# An antibody Fv against nitrogen regulatory protein P-II

The starting design is an antibody Fv that sits across two helices, and their adjoining loops, on nitrogen regulatory protein P-II from Alteromonas.

Target: MDKSQLLTLFIDKEMEADVVDCLIQFDGVSGFTVSTCFGFSRESVHLNKAEQVAGGRHMLKVEVIHSSEHAQGMLQSLKALNGRNAIRYTITPVFDEGHIVQKTL

Starting design: VH: QVQLVQSGAEVKKPGASVKVSCKAFGYTFTKRLIHWVRQAPGQGLEWVGWISPFYGRAKYAQKFQGRVTMTRDTSISTAYMELSRLRSDDTAVYYCARFPQGTGLAESGVWGQGTMVTVSS VL: DIQMTQSPSSVSASVGDRVTIACRASQDVDNFLNWYQQRPGKAPQLLIYAASTLQSGVPSRFSGSGSGTDFTLTINSLQPEDFATYYCQQGLGATATFGGGTKLEIK

This is the structural model for those sequences.
Amino acid sequence: MDKSQLLTLFIDKEMEADVVDCLIQFDGVSGFTVSTCFGFSRESVHLNKAEQVAGGRHMLKVEVIHSSEHAQGMLQSLKALNGRNAIRYTITPVFDEGHIVQKTL
Amino acid sequence: QVQLVQSGAEVKKPGASVKVSCKAFGYTFTKRLIHWVRQAPGQGLEWVGWISPFYGRAKYAQKFQGRVTMTRDTSISTAYMELSRLRSDDTAVYYCARFPQGTGLAESGVWGQGTMVTVSS
Amino acid sequence: DIQMTQSPSSVSASVGDRVTIACRASQDVDNFLNWYQQRPGKAPQLLIYAASTLQSGVPSRFSGSGSGTDFTLTINSLQPEDFATYYCQQGLGATATFGGGTKLEIK
Repeated sequence: MDKSQLLTLFIDKEMEADVVDCLIQFDGVSGFTVSTCFGFSRESVHLNKAEQVAGGRHMLKVEVIHSSEHAQGMLQSLKALNGRNAIRYTITPVFDEGHIVQKTL
Repeated sequence: QVQLVQSGAEVKKPGASVKVSCKAFGYTFTKRLIHWVRQAPGQGLEWVGWISPFYGRAKYAQKFQGRVTMTRDTSISTAYMELSRLRSDDTAVYYCARFPQGTGLAESGVWGQGTMVTVSS
Repeated sequence: DIQMTQSPSSVSASVGDRVTIACRASQDVDNFLNWYQQRPGKAPQLLIYAASTLQSGVPSRFSGSGSGTDFTLTINSLQPEDFATYYCQQGLGATATFGGGTKLEIK
């Protein structure tokens, strides 16, 4: 029932703080990773001037390992946010996760 | 139990500033936005803005932009709202509150008891 | 900004009556619509969130419906404690806009 999953979000950079504020509220999320990426889409998107020149969007990828019981709650809370573009997401299974604890040398 | 407790009533002259505090109890302070709402005597509710205690960043209603500053002190789980260049029409009860955020965080809406701010010449 | 129009501004009713209060948003707010009750001299209290979900401890005579732009609060079989002012509030975009309020008075 409580299966580990990966929620992956692709957001405009200006949404980072709003998304983080949203996700930290869930007890099953110990942390998440934010990385930069460059995306192309055939769908209707709102590009700023720099994006129009580059032909794509500089975005953030947010990756959240979580318990499956929180997935719908996180999506609903994210739906309340407002932004230039919709948040693209995927949810994928995680076969195993944890922390590798090293010995101090 | 979840509680928001506000500072006491204030009487100010026009042109002064007021800083209202809101102390949170019974939950992890950094996990929820704190909203500020005011209500002039005999009037409806008016949203002032919110603060994210995690980042310390705030968002203000356009009407208050430039006159309001929201801050927090996470070590004492307290949010603050400061309103400057007070006018008589700023006389109101000021509330801090936590609002529901969709069904994803199904919880009680929690309001402070309110802080009366009176601005008189 | 999203504007919230609430109607009627006041309503007069008797104990036992059914009352309906409407709230309209200037744009689609999905189900991000809350209802509050405020008694004189008190802070507002949450009744309904996400358009139709009753807050814990709220009597079942209260119900909410609607989505998008049109929302309704219904109070079945009014009780003496229900005479208060009611506000709708939208929460889309992490902002909060309140309706103008509906004062429910005893007839």

Every structure and outcome here is a computed prediction, with no laboratory measurement behind it. Numbering runs sequentially along each chain.

VH covers the first helix. In CDR-H2, R57 forms salt bridges with target D18 and D21, S52 hydrogen-bonds to target D21, and F54 and Y55 together cover target A17, V20 and I24. VH K31, R32 and L105 meet target Q25 through D27. At the second helix, VL D30, F32, L92 and G93 gather around target K79 and A80.

Each candidate is made from, and compared with, the working design, meaning the best so far.

## VH T30->I + VL A94->M

VH T30 only grazes target I24, as VL A94 does target A80. This candidate's predicted affinity is higher than the starting design's, and it becomes the working design.

VH I30 remains peripheral, while VL M94 reaches target L81. The added hydrophobic packing is the likelier explanation, although the mutations are not tested separately.

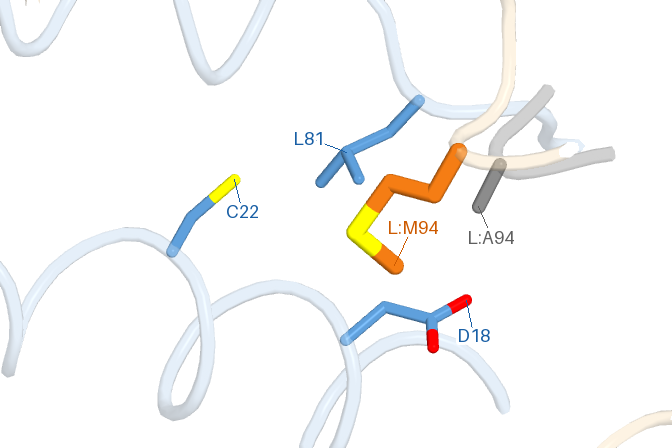
VL A94->M, with the old side chain gray, the new one orange, and target D18, C22 and L81 blue. In every panel, a dashed line is a polar contact in that particular model; only those that persist from model to model count as bonds in the text.

## VH Q101->R + VL G93->Q

VH Q101 brushes target C22, Q25, S77 and A80, while VL G93 shares a backbone hydrogen bond with target A80. The candidate is predicted to perform better than the working design, and both mutations carry forward.

VH R101 rests against target C22, and VH L33 gains contact with target D21. VL Q93 keeps the backbone bond and adds packing against target N82. Either mutation could account for the gain.

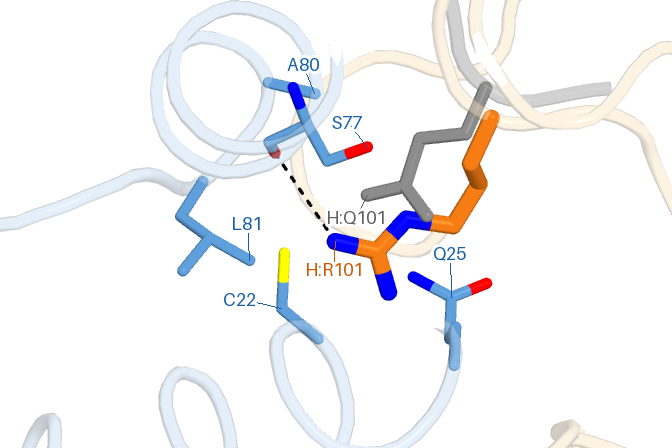
VH Q101->R with target C22, Q25, S77, A80 and L81.

## VH R57->I + VL L92->V

VH R57 pairs with target D18 and D21 and hydrogen-bonds to the target A17 backbone. VL L92 lies against target A80. With these mutations included, the binder is expected to fall far short of the working design, which stays.

No reliable pose emerges. Isoleucine cannot replace arginine's charge or hydrogen bonds, which probably matters most, though shortening VL L92 may contribute.

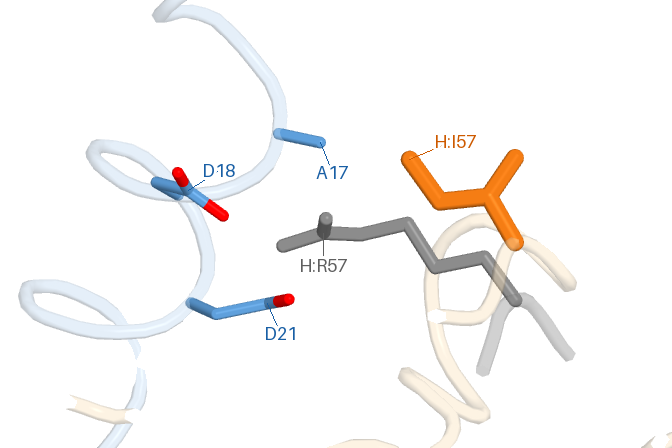
VH R57->I with target A17, D18 and D21.

## VH W50->N + VH G102->Q

VH W50 skims target D18, and VH G102 has no persistent contact. Once mutated, the binder is predicted to grip more loosely than the working design, so the pair is dropped.

Neither new residue engages the target steadily. Salt bridges rearrange: VH K59 gains target D18, and VH R101 replaces VH K31 at target D27. VH R57 also loses some contacts, suggesting that the original residues help position their neighbors.

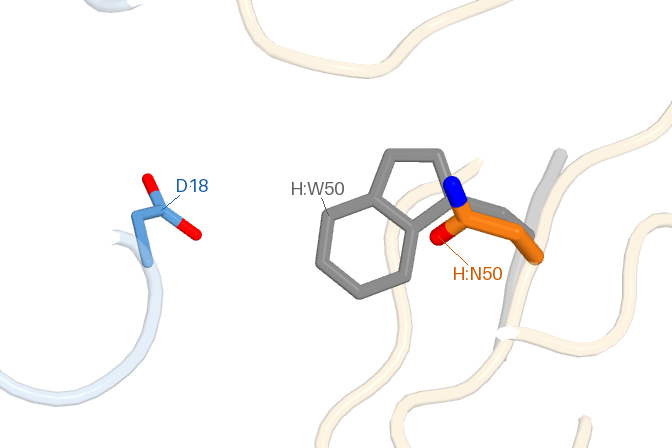
VH W50->N with target D18.

## VH R32->L + VH R101->T

VH R32 now touches target Q25 only lightly, and VH R101 meets target C22. Predicted binding stays about level, and the working design is retained.

VH L32 packs against target Q25, while VH T101 hydrogen-bonds to target Q25 and S77. However, VH E107 now lies near target D27, and repulsion between these acids may offset the new contacts.

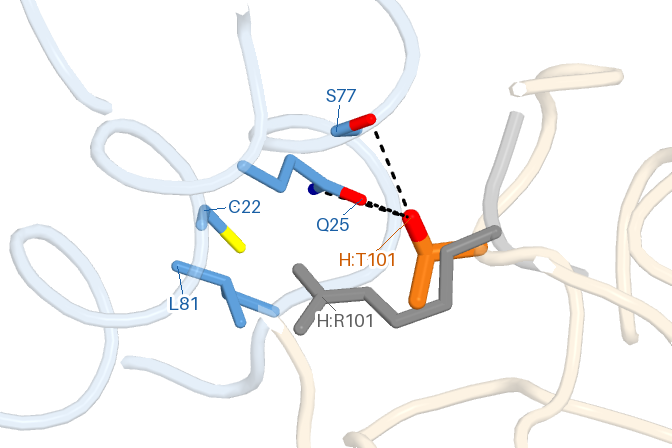
VH R101->T with target C22, Q25, S77 and L81.

## VH I30->T + VH R101->G

VH I30 grazes target I24, and VH R101 leans on target C22. Modelled affinity is far lower than the working design's, and neither mutation is kept.

The binder cannot be placed with confidence. Since the starting design accommodates VH T30, suspicion falls on glycine, which removes a side chain and may make CDR-H3 too flexible.

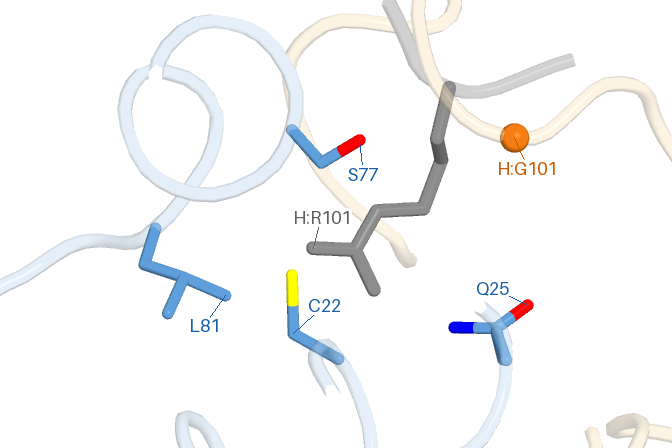
VH R101->G with target C22, Q25, S77 and L81.

## VH I30->L + VH Y55->E

VH I30 has marginal contact with target I24, whereas VH Y55 covers target A17, V20 and D21. The candidate is predicted to perform far worse than the working design and is set aside.

Its pose is unresolved. Glutamate is the likelier cause, since it would put negative charge on a nonpolar patch beside target D21.

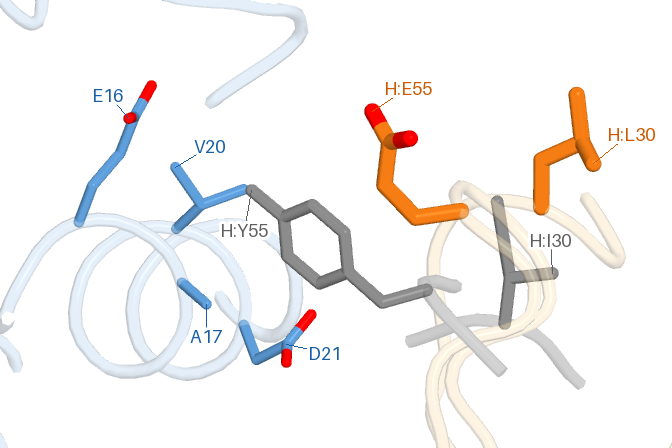
VH I30->L + VH Y55->E with target E16, A17, V20 and D21.

## VH K31->I + VH L105->A

VH K31 lies along target I24 and pairs with target D27, while VH L105 contacts target Q25. Carrying both mutations, the binder is expected to underperform the working design by a wide margin, so neither stays.

The pose shifts, leaving VH I31 scarcely touching target I24 and VH A105 against target D27. Although new contacts form elsewhere, VH F54 loses target V20 and I24, and VL D30 loses target K79. One or both original side chains may steady the binder's orientation.

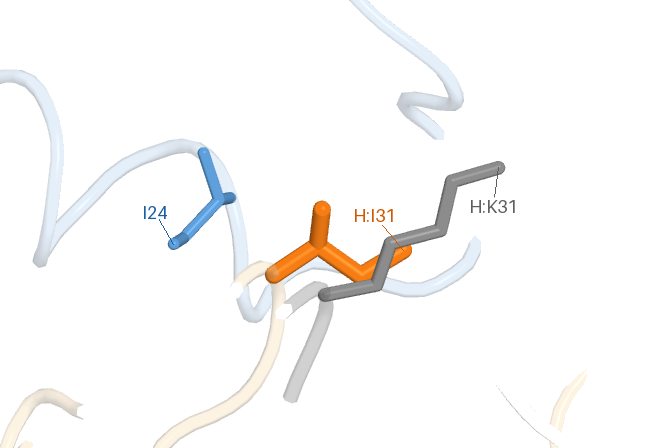
VH K31->I with target I24, the old binder overlaid on the new pose.

## VH K31->Y + VL D30->E

VH K31 contacts target I24 and D27, and VL D30 forms a salt bridge with target K79. After these mutations, the predicted grip is far looser, and the working design stands.

In a shifted pose, VH Y31 keeps target I24 and VL E30 meets target Q76, but neither forms a salt bridge. VL F32 also loses its packing on the second helix. Added bulk, lost charge or the acid's longer reach could each be responsible.

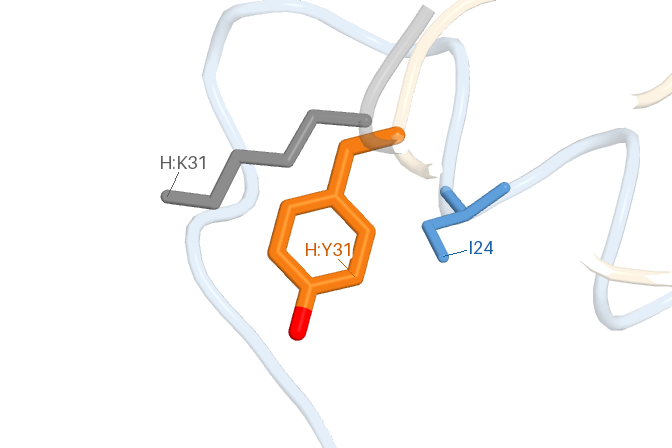
VH K31->Y with target I24, the old binder overlaid on the new pose.

## VH S52->K + VL F32->I

VH S52 hydrogen-bonds to target D21, and VL F32 spreads over target Q76, K79 and A80. Computed binding drops sharply, and the candidate is discarded.

There is no dependable pose to inspect. Lysine may crowd a site suited to serine despite its complementary charge, and beta-branched isoleucine may fit the second helix poorly.

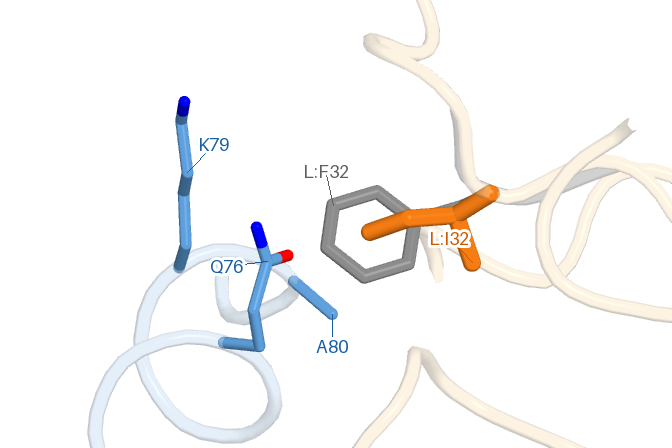
VL F32->I with target Q76, K79 and A80, the candidate overlaid on the earlier design's pose.

## VH R32->G + VH R101->Q

VH R32 brushes target Q25, and VH R101 packs against target C22. Predicted affinity is higher than the working design's, and this candidate takes its place.

VH G32 still only skims target Q25. The restored VH Q101 makes a backbone hydrogen bond with target S77. Removing the bulky arginines may let the loops settle, but the contacts explain little of the gain.

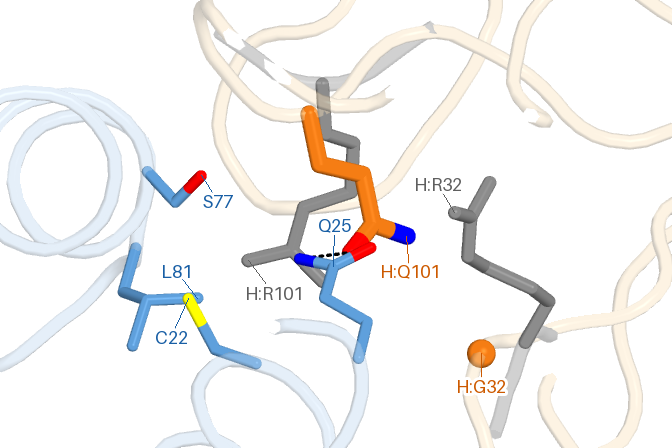
VH R32->G + VH R101->Q with target C22, Q25, S77 and L81.

## VH Y55->L + VL F32->L

VH Y55 covers target A17, V20 and D21, and VL F32 covers target Q76, K79 and A80. The candidate is predicted to perform on par with the working design, which is retained.

VH L55 preserves the same contacts. VL L32 gives up target Q76, while VH T103 gains target F26 and G73. Hydrophobic packing without an aromatic ring appears sufficient at both mutated sites.

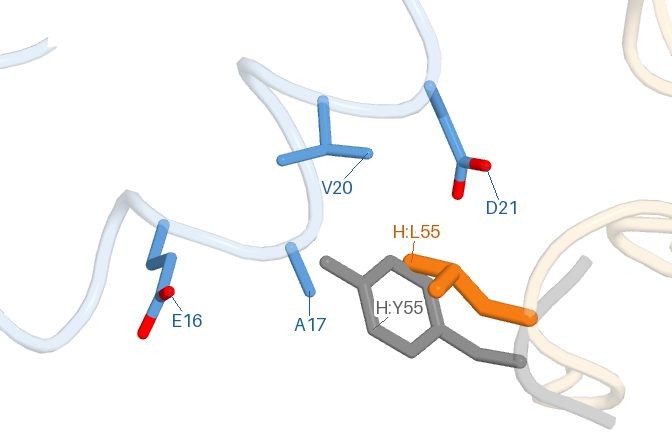
VH Y55->L with target E16, A17, V20 and D21.

## VH Y55->F + VL M94->A

VH Y55 rests on target A17, V20 and D21, and VL M94 on target D18 and L81. With this pair present, the binder is expected to underperform the working design, so it is not adopted.

VH F55 keeps its partners, but VL A94 loses steady contact. VL Q93 also releases target A80 and N82, and VL F32 releases target K79. These losses suggest that methionine supports the surrounding VL interface.

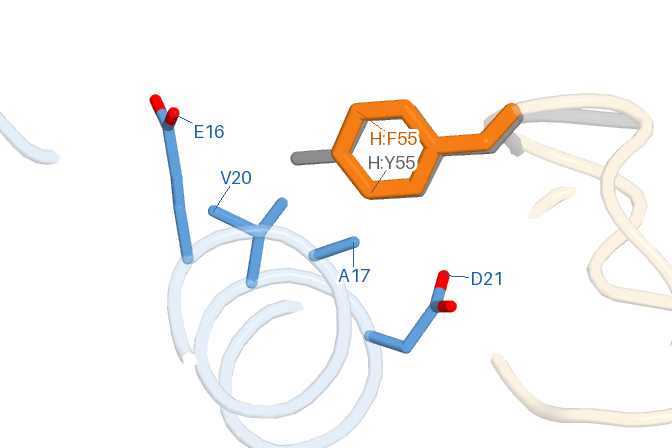
VH Y55->F with target E16, A17, V20 and D21.

## VH T103->S + VH L105->P

VH T103 lightly touches target F26, G73 and Q76, while VH L105 sits against target Q25 and F26. Once mutated, the binder is predicted to grip about as tightly as the working design, which stays.

VH S103 packs against target Q76, and VH P105 keeps target Q25. This stretch of CDR-H3 seems to tolerate some exchange of contacts.

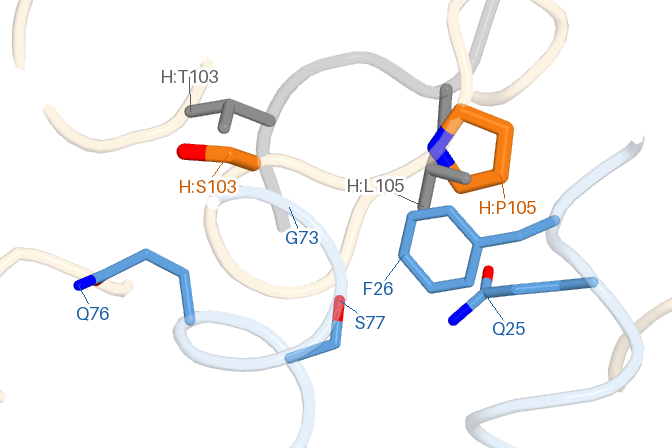
VH T103->S + VH L105->P with target Q25, F26, G73, Q76 and S77.

## VH R57->L + VL F32->L

VH R57 engages target A17, D18 and D21, and VL F32 meets target Q76, K79 and A80. Predicted binding falls steeply, leaving the working design unchanged.

No trustworthy pose results. Because VL F32->L is tolerated in an earlier pairing, the loss of arginine's salt bridges is the probable cause.

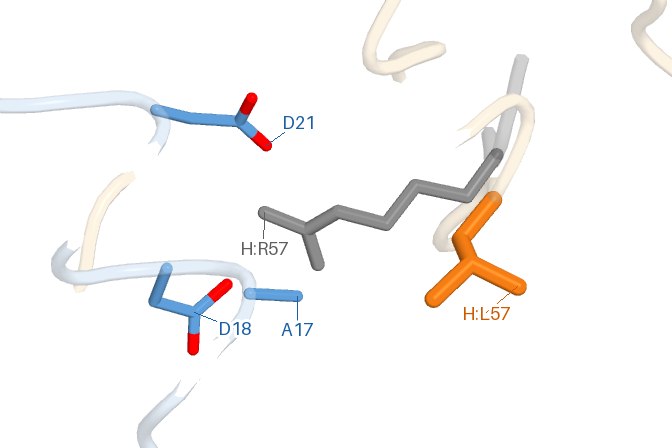
VH R57->L with target A17, D18 and D21.

## VH Y55->L + VH Q101->L

VH Y55 contacts target A17, V20 and D21, and VH Q101 has its backbone hydrogen bond with target S77. Modelled affinity is similar to the working design's, and neither mutation is carried forward.

Both leucines preserve those interactions. VH L101 adds packing against target Q25, and VH K31 hydrogen-bonds to the target I24 backbone, without evident benefit. Glutamine's side-chain amide appears dispensable.

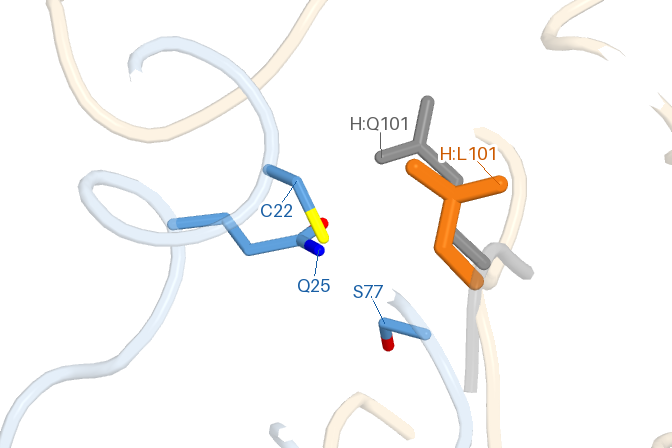
VH Q101->L with target C22, Q25 and S77.

## VH S52->R + VH Y55->F

VH S52 hydrogen-bonds to target D21, which VH Y55 also touches along with target A17 and V20. The candidate is predicted to perform far worse than the working design and is rejected.

VH R52 forms salt bridges with target D18 and D21, but VH R57 loses its hold on target A17, and VH L33 and F55 no longer pack against target D21. The second arginine probably crowds the first, so new salt bridges need not improve an interface.

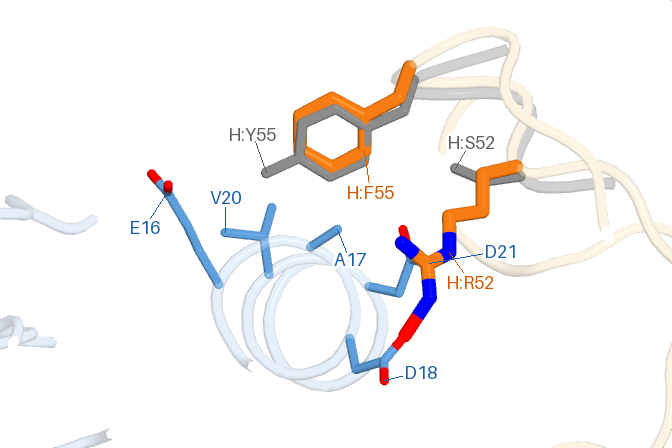
VH S52->R + VH Y55->F with target E16, A17, D18, V20 and D21.

## VH T30->I + VH R32->G + VL G93->Q + VL A94->M

These net mutations define the best design overall. It is predicted to bind far better than the starting design, with moderate confidence in the modelled interface.

Final design: VH: QVQLVQSGAEVKKPGASVKVSCKAFGYTFIKGLIHWVRQAPGQGLEWVGWISPFYGRAKYAQKFQGRVTMTRDTSISTAYMELSRLRSDDTAVYYCARFPQGTGLAESGVWGQGTMVTVSS VL: DIQMTQSPSSVSASVGDRVTIACRASQDVDNFLNWYQQRPGKAPQLLIYAASTLQSGVPSRFSGSGSGTDFTLTINSLQPEDFATYYCQQGLQMTATFGGGTKLEIK

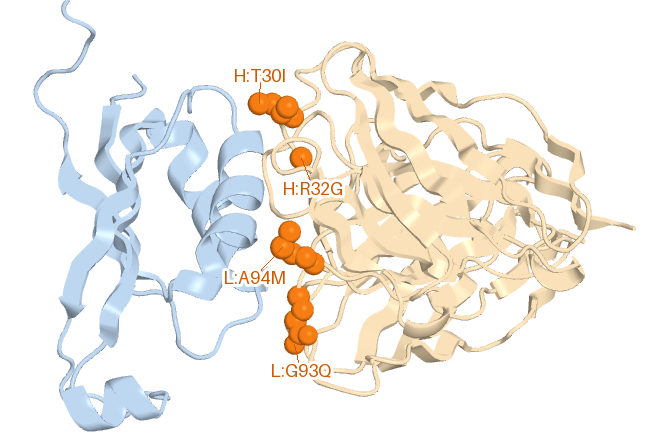
The final complex, with the target pale blue, the binder pale orange and side chains differing from the start as orange spheres.

On the first helix, the predictions favor arginine at VH 57 facing target D18 and D21, with a small hydrogen-bonding serine at VH 52. The neighboring nonpolar patch suits phenylalanine at VH 54 and tyrosine or leucine at VH 55. At the helix's end, lysine is favored at VH 31, although in the final design it packs against target I24 and Q25 without its earlier salt bridge.

Along the second helix and its loop, they favor aspartate at VL 30 opposite target K79, phenylalanine or leucine at VL 32, and VL L92, Q93 and M94 across target A80 through N82. CDR-H3 is more permissive: VH 101 accepts glutamine or leucine alongside glycine at VH 32, and VH 105 accepts leucine or proline.

Because the mutations come in pairs, cautions about single positions remain inferences. The predictions argue against hydrophobic replacements for VH R57, long basic residues at VH 52, an acid at VH 55, glycine at VH 101 and alanine at VL 94 or VH 105. They also favor keeping VH W50 and G102, which may support the interface despite making little direct contact.